# Antibody interface swaps against an Alteromonas nuclear transport factor 2 family protein

Target, a nuclear transport factor 2 family protein from Alteromonas: MENPSENFFVEAIDKFCNFYQQLNSRDISGLADVYADNIEFIDPIATHNGISAVQNYFAKLLSGTRSCDFSILSVDRVDQNHYFVTWVMQFESIKLSGKVIRVEGLSQLKTDETHVIYHRDYYDMGELVYEHIPIIGYWIKKIKRQLK

Starting Fv, numbered sequentially along each chain: VH: QVQLQQSDAELVKPGASVKISCKASGYTFTSSNMHWVKQKPEQGLEWIGYILLSNGNTKYNEKFKGKATLTADKSSSTAYMQLNSLTSEDSAVYFCKMNAIAYWGQGTTLTVSS VL: DIVMTQSQKFMSTSLGNRVSVTCKASQNIYTYVAWFQQKPGQSPKTLIYSASNRASGVPDRFTGSGSGTDFTLTINNVQSEDLAEYFCQQSLRAPYTFGGGTKLEIK

Co-folded model of the target and the binder:
Amino acid sequence: MENPSENFFVEAIDKFCNFYQQLNSRDISGLADVYADNIEFIDPIATHNGISAVQNYFAKLLSGTRSCDFSILSVDRVDQNHYFVTWVMQFESIKLSGKVIRVEGLSQLKTDETHVIYHRDYYDMGELVYEHIPIIGYWIKKIKRQLK
Amino acid sequence: QVQLQQSDAELVKPGASVKISCKASGYTFTSSNMHWVKQKPEQGLEWIGYILLSNGNTKYNEKFKGKATLTADKSSSTAYMQLNSLTSEDSAVYFCKMNAIAYWGQGTTLTVSS
Amino acid sequence: DIVMTQSQKFMSTSLGNRVSVTCKASQNIYTYVAWFQQKPGQSPKTLIYSASNRASGVPDRFTGSGSGTDFTLTINNVQSEDLAEYFCQQSLRAPYTFGGGTKLEIK
Repeated sequence: MENPSENFFVEAIDKFCNFYQQLNSRDISGLADVYADNIEFIDPIATHNGISAVQNYFAKLLSGTRSCDFSILSVDRVDQNHYFVTWVMQFESIKLSGKVIRVEGLSQLKTDETHVIYHRDYYDMGELVYEHIPIIGYWIKKIKRQLK
Repeated sequence: QVQLQQSDAELVKPGASVKISCKASGYTFTSSNMHWVKQKPEQGLEWIGYILLSNGNTKYNEKFKGKATLTADKSSSTAYMQLNSLTSEDSAVYFCKMNAIAYWGQGTTLTVSS
Repeated sequence: DIVMTQSQKFMSTSLGNRVSVTCKASQNIYTYVAWFQQKPGQSPKTLIYSASNRASGVPDRFTGSGSGTDFTLTINNVQSEDLAEYFCQQSLRAPYTFGGGTKLEIK
């Protein structure tokens, strides 16, 4: 028997996890179930306000891939409304010569009882973009090796 | 292989209600949405709404709010659509579908006749 | 609502020919379009999803193309069993609207 208060807040994070486990299907119809209508979605590239903007963002992102896989590593609850999720995403980008890209990241989530109302991604932009552009990627990898 | 089996055709009078079933058999994606679609004779297809089988969450086409009510029984992998206050405009073939499956349900013909 | 338009309601062709069915979205839907085949007296069947991915069991003579607002279903080497109505549907956001359909007739 689940605690009613904990089940109430568990619903939002469970919907989040279920949606991302199915991301490889490329079906984003579930975004409106996970995110509130007034969702604030932030990543290193931009801020996306509202469910329509998030839907457009995911559609653009996934349309630029041949394959996408999202693996959740941990879900850490700060309090009833606040979570950190660590993950790994692997995808084959159409624009970056079809290279398979692996990015590790973290999402900060704030929820109401049923939906995610705040989502902020933290990931290395170099791993996602810069290291895969031929000239820029060469210099980023060279600099990283020198810093070690 | 997942298959979708719908309930039999219905003949009903105006003002009545009807409940159409759609059973998913075989491998079932519990996080998948079950969609419902209306097709009138010689007309196109209209999306009615979906229900997420895992938790019962629904989304409706605004046109069908108040007309259609979607429910699901997770233990039997069966989705239901109830249509209320039936009129002749509700006479159509109704399909269920899941996006991951190439085949739709076989369709349930609803005839509303005085 | 996103409006999906199939400008040709009827098309006629011969066996072995190549035919293209078109669909236009009223706004950018990226690649979020599906194509369905409905044979007379039958329920629809999914042919293509995400603009260009064939559903399981669909012959490779069916191909989908396009992105943004303009989408095409191409049928190569048309067979007699391809007599059907073809519909597009956008899958970006609710309500998930359909095109008006294109009926393919085989001479």

All structures and effects on binding described here were computed, not measured.

## The VL loops and VH CDR-H2 and CDR-H3

The first variant carried VL R93F, and predicted affinity decreased sharply. In CDR-L3, Arg93 had hydrogen-bonded to the target's Gln55, Asn56 and Ser52 backbone, while also resting against Gln55. The variant could not be placed reliably on the target, probably because phenylalanine offered no donors to this polar helical surface.

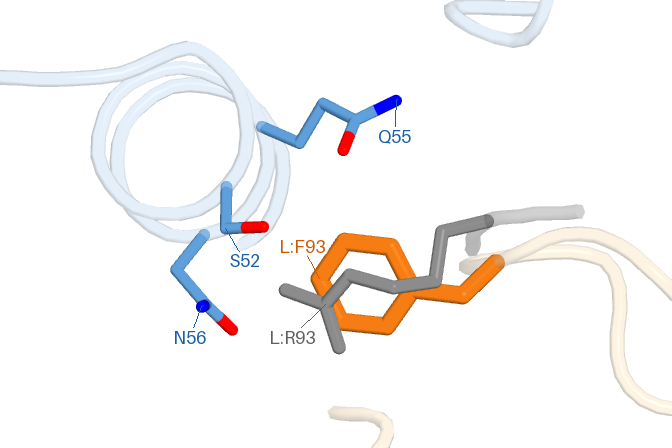
VL R93F near target Ser52, Gln55 and Asn56, with the old side chain gray, the new one orange and target residues blue. Only one of the repeated predictions is pictured each time, with dashes for its possible hydrogen bonds; the description keeps to bonds found in a majority of the models.

Pairing VH N57R with VL T31V made the modelled interaction much weaker. VH Asn57, in CDR-H2, had only grazed target Glu11, Lys15 and Asp33, whereas VL Thr31, in CDR-L1, had packed against target Ser63 and hydrogen-bonded to it through both side chain and backbone. No convincing complex emerged, and the effects of the bulkier arginine and the nonpolar valine could not be separated.

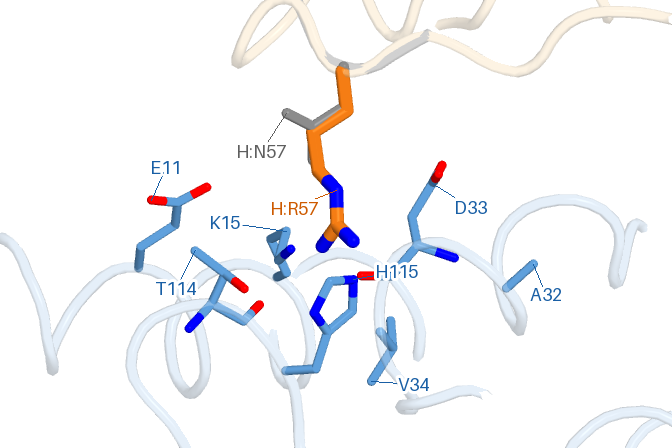
VH N57R, laid onto the earlier design's pose, near target Glu11, Lys15 and Asp33.

VL T31N alone also had a strongly negative predicted effect. Threonine's contacts with target Ser63 gave way to an uncertain pose. Asparagine can form hydrogen bonds too, so polarity alone was apparently not enough here.

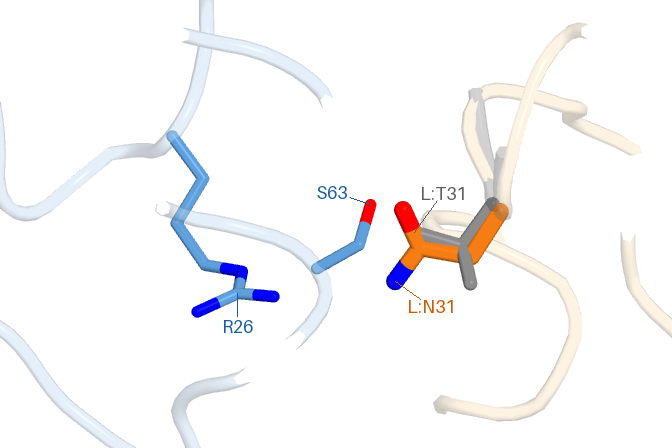
VL T31N, laid onto the earlier design's pose, near target Arg26 and Ser63.

The variant combining VH I101N and VL Y32N was expected to be a far weaker binder. VH Ile101, in CDR-H3, had made no lasting target contact. VL Tyr32, in CDR-L1, had hydrogen-bonded to the target's Arg26 backbone and packed against Ile28 and Ala59, bridging a loop and a helix. Losing that ring could explain the unresolved binding mode, although the VH swap may have contributed.

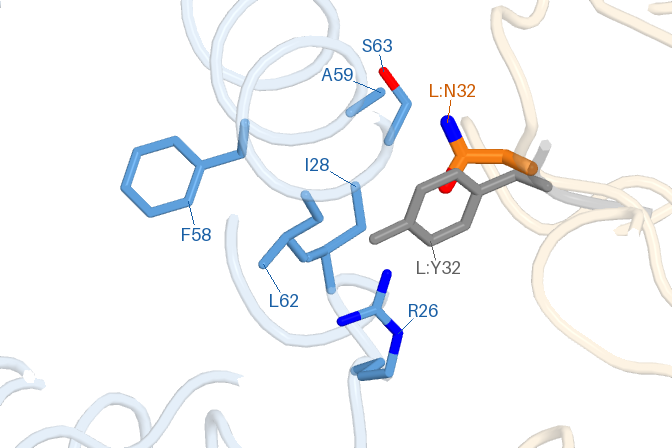
VL Y32N near target Arg26, Ile28 and Ala59.

VL Y30H was predicted to diminish binding greatly. Tyr30, also in CDR-L1, had lain along the target helix at Asn56, Ala59 and Lys60. The variant had no dependable pose, perhaps because histidine's smaller, more polar ring covered that surface poorly.

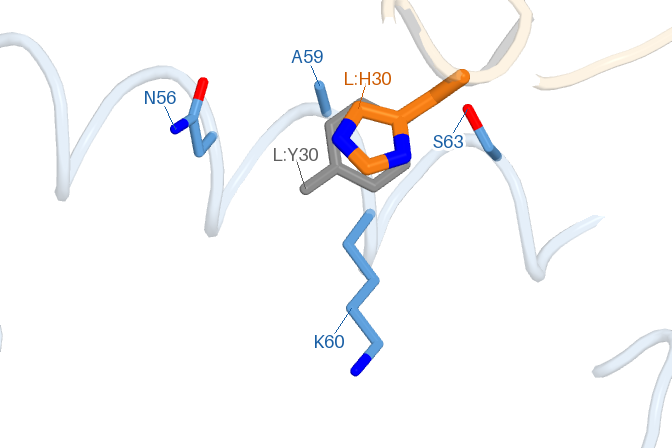
VL Y30H, laid onto the earlier design's pose, near target Asn56, Ala59 and Lys60.

## CDR-H1 and CDR-H2

With VH S32A and VH S54Y together, predicted affinity increased, and this variant became the best design so far. Neither serine had touched the target consistently. Now Ala32 in CDR-H1 brushed target Gln22, and Tyr54 in CDR-H2 packed against target Asn18, although VH Asn99 lost its hydrogen bond to target Asp27. The ring's longer reach plausibly helped, but neither swap was tested alone. Both were carried forward.

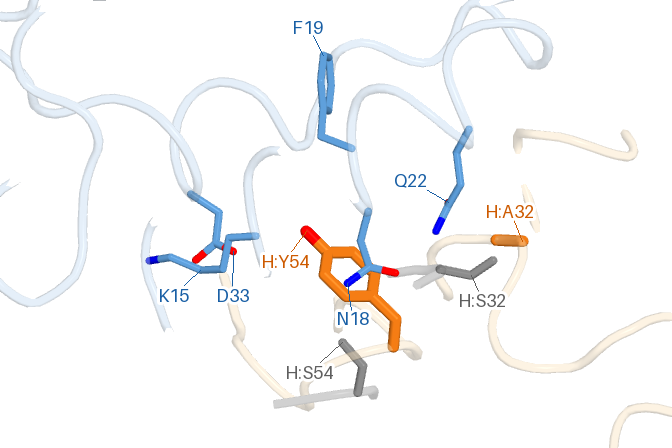
VH S54Y and S32A near target Asn18 and Gln22.

The modelled interaction got weaker when VH N57S was added. In the best design so far, Asn57 had packed against target Asp33 and hydrogen-bonded to it. Serine only skimmed target Lys15 and Asp33, and nearby VH Asn55 lost its own hydrogen bond to Asp33. The shorter side chain seemed unable to sustain this polar network, so Asn57 stayed.

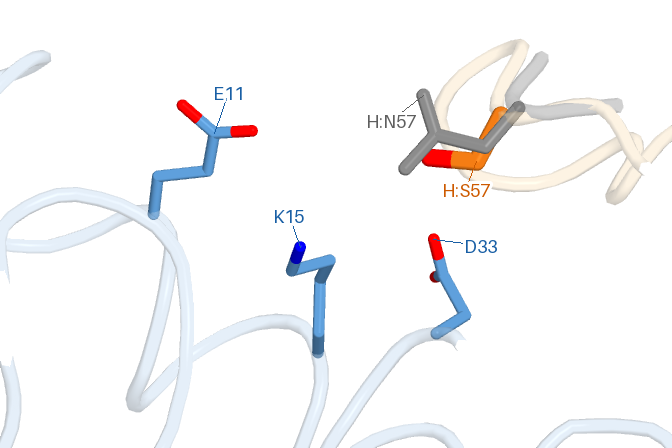
VH N57S near target Glu11, Lys15 and Asp33.

## CDR-L1 and its neighbours

For VL T31D, the predicted effect was large and negative. Thr31 had still been hydrogen-bonded to target Ser63, and the aspartate variant yielded no trustworthy pose. With no new contacts to examine, the cause remained unclear.

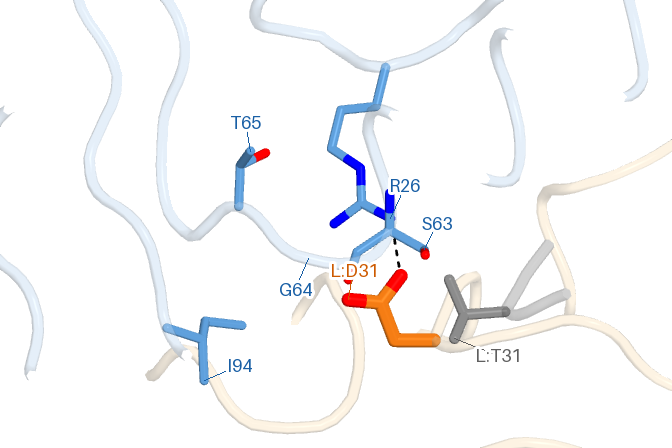
VL T31D near target Arg26 and Ser63.

Combining VL Y32N with VL Y96F was predicted to diminish binding severely, and the placement of the Fv became uncertain. The swaps removed the ring that had contacted target Arg26, Ile28 and Ala59, along with the hydroxyl of CDR-L3 Tyr96, which had packed against target Ser29. Both variants containing Y32N had fared badly, which pointed to Tyr32 without isolating it.

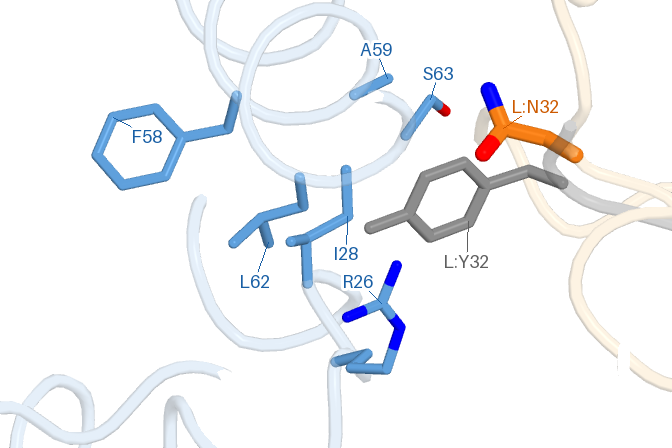
VL Y32N, laid onto the earlier design's pose, near target Arg26, Ile28 and Ala59.

Predicted affinity decreased steeply with VH Y50R plus VL Y30M. VH Tyr50, in CDR-H2, had packed against target Ser29 and hydrogen-bonded to its backbone, while VL Tyr30 had covered target Asn56, Ala59 and Lys60. No clear binding mode survived. Either the new charge beside the loop or the loss of a flat ring along the helix could have been responsible.

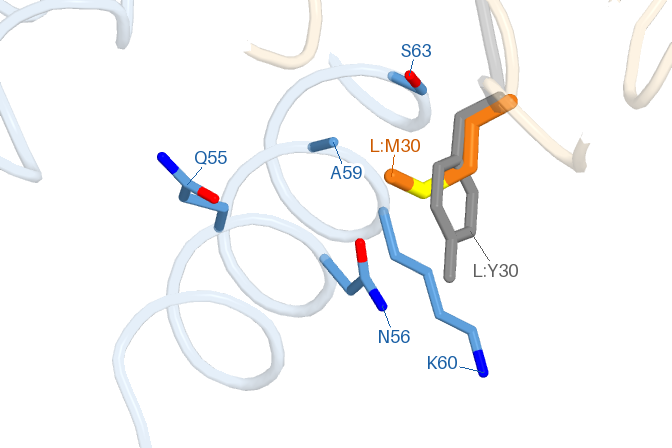
VL Y30M, laid onto the earlier design's pose, near target Asn56, Ala59 and Lys60.

## Around the target's Arg26–Gly30 loop

VH Y50F made the modelled interaction far weaker. Phenylalanine kept the ring but lacked the hydroxyl that had bonded to the target's Ser29 backbone. The variant could not be positioned reliably, so it did not establish whether that bond was itself necessary.

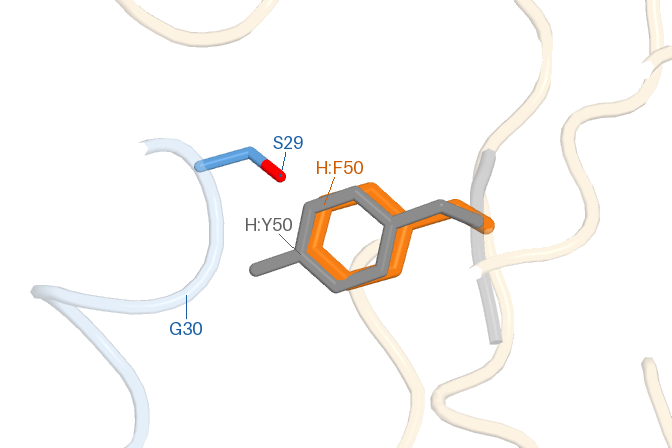
VH Y50F near target Ser29 and Gly30.

With VH N33Y and VL L92W, the design was expected to be a much weaker binder. VH Asn33, in CDR-H1, had hydrogen-bonded to target Ser29, and VL Leu92, in CDR-L3, had lightly touched target Ile28, Gln55, Asn56 and Ala59. No credible complex was obtained. Either large aromatic side chain might have crowded the interface.

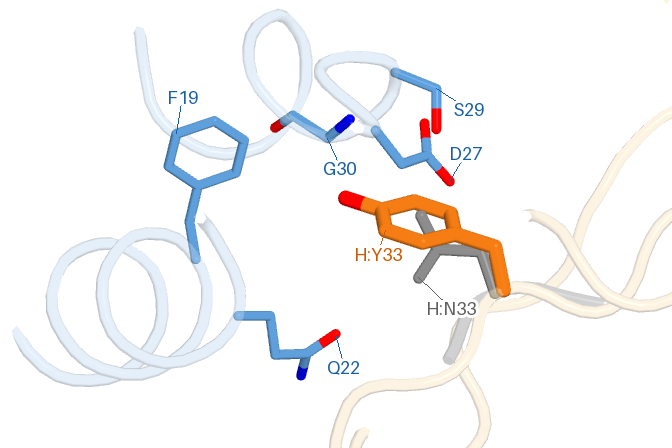
VH N33Y, laid onto the earlier design's pose, near target Asp27, Ser29 and Gly30.

VH Y50M was predicted to boost binding and was kept in the best design so far. Methionine preserved the packing against target Ser29 but gave up tyrosine's backbone hydrogen bond. That bond was therefore dispensable, and its loss alone could not explain the phenylalanine result. A flexible, uncharged side chain may simply have fitted the loop better than a rigid ring.

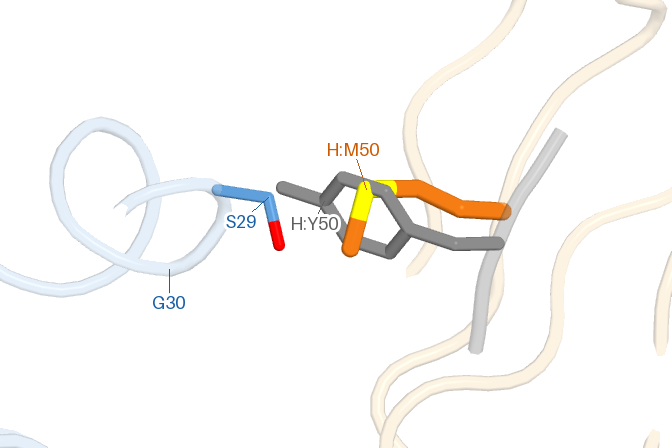
VH Y50M near target Ser29 and Gly30.

VL T31D was then tried alongside VH Met50, and the modelled interaction got stronger, so the swap was kept. Asp31 gave up threonine's hydrogen bonds to target Ser63 but still packed against it, and formed a salt bridge with target Arg26. VL Ser50, in CDR-L2, also gained a hydrogen bond to Arg26. Charge pairing plausibly drove the gain, yet the same swap had fared very poorly with VH Tyr50 present. The contacts did not explain that dependence.

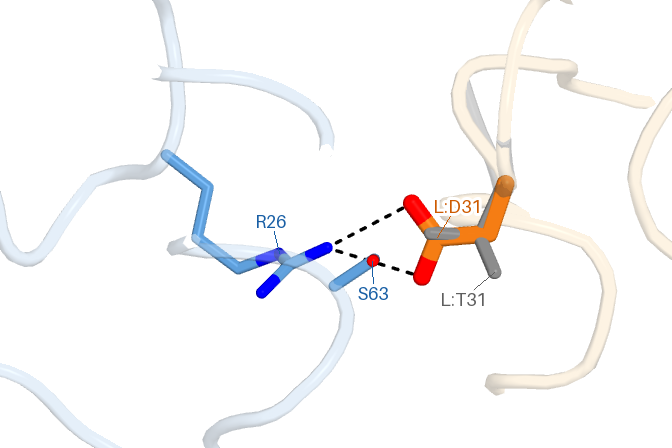
VL T31D near target Arg26 and Ser63.

## The assembled interface

The best design overall carried VH S32A, Y50M and S54Y with VL T31D. It was expected to be a far stronger binder than the starting Fv, although its modelled interface was only moderately certain.

Final sequence: VH: QVQLQQSDAELVKPGASVKISCKASGYTFTSANMHWVKQKPEQGLEWIGMILLYNGNTKYNEKFKGKATLTADKSSSTAYMQLNSLTSEDSAVYFCKMNAIAYWGQGTTLTVSS VL: DIVMTQSQKFMSTSLGNRVSVTCKASQNIYDYVAWFQQKPGQSPKTLIYSASNRASGVPDRFTGSGSGTDFTLTINNVQSEDLAEYFCQQSLRAPYTFGGGTKLEIK

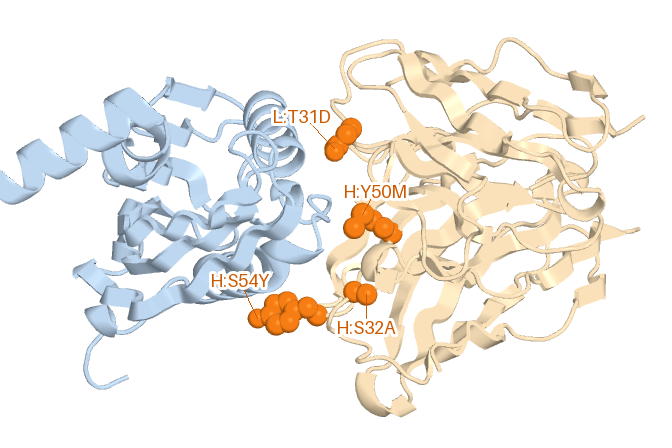
The whole final complex, with the target pale blue, the binder pale orange and side chains that differ from the start as orange spheres.

Along the target helix from Ser52 to Ser63, the predictions favored a long hydrogen-bond donor, arginine, at VL 93 and tyrosines at VL 30 and 32. At the target's Arg26–Gly30 loop, they favored flexible methionine at VH 50 and, only in its presence, aspartate at VL 31 to pair with Arg26. VH Asn33 bonded to target Asp27 and Ser29 in the final model, while VL Tyr96 packed against Ser29. Target Asp33 was best served by the amides of VH Asn55 and Asn57, and target Asn18 accommodated a tyrosine at VH 54, introduced together with VH Ala32.

The predictions argued against phenylalanine at VL 93 or VH 50, histidine at VL 30, asparagine at VL 31 and serine at VH 57. Shrinking VL Tyr32 or enlarging VH Asn33 and VL Leu92 also looked unfavorable, though those swaps were tested only in pairs.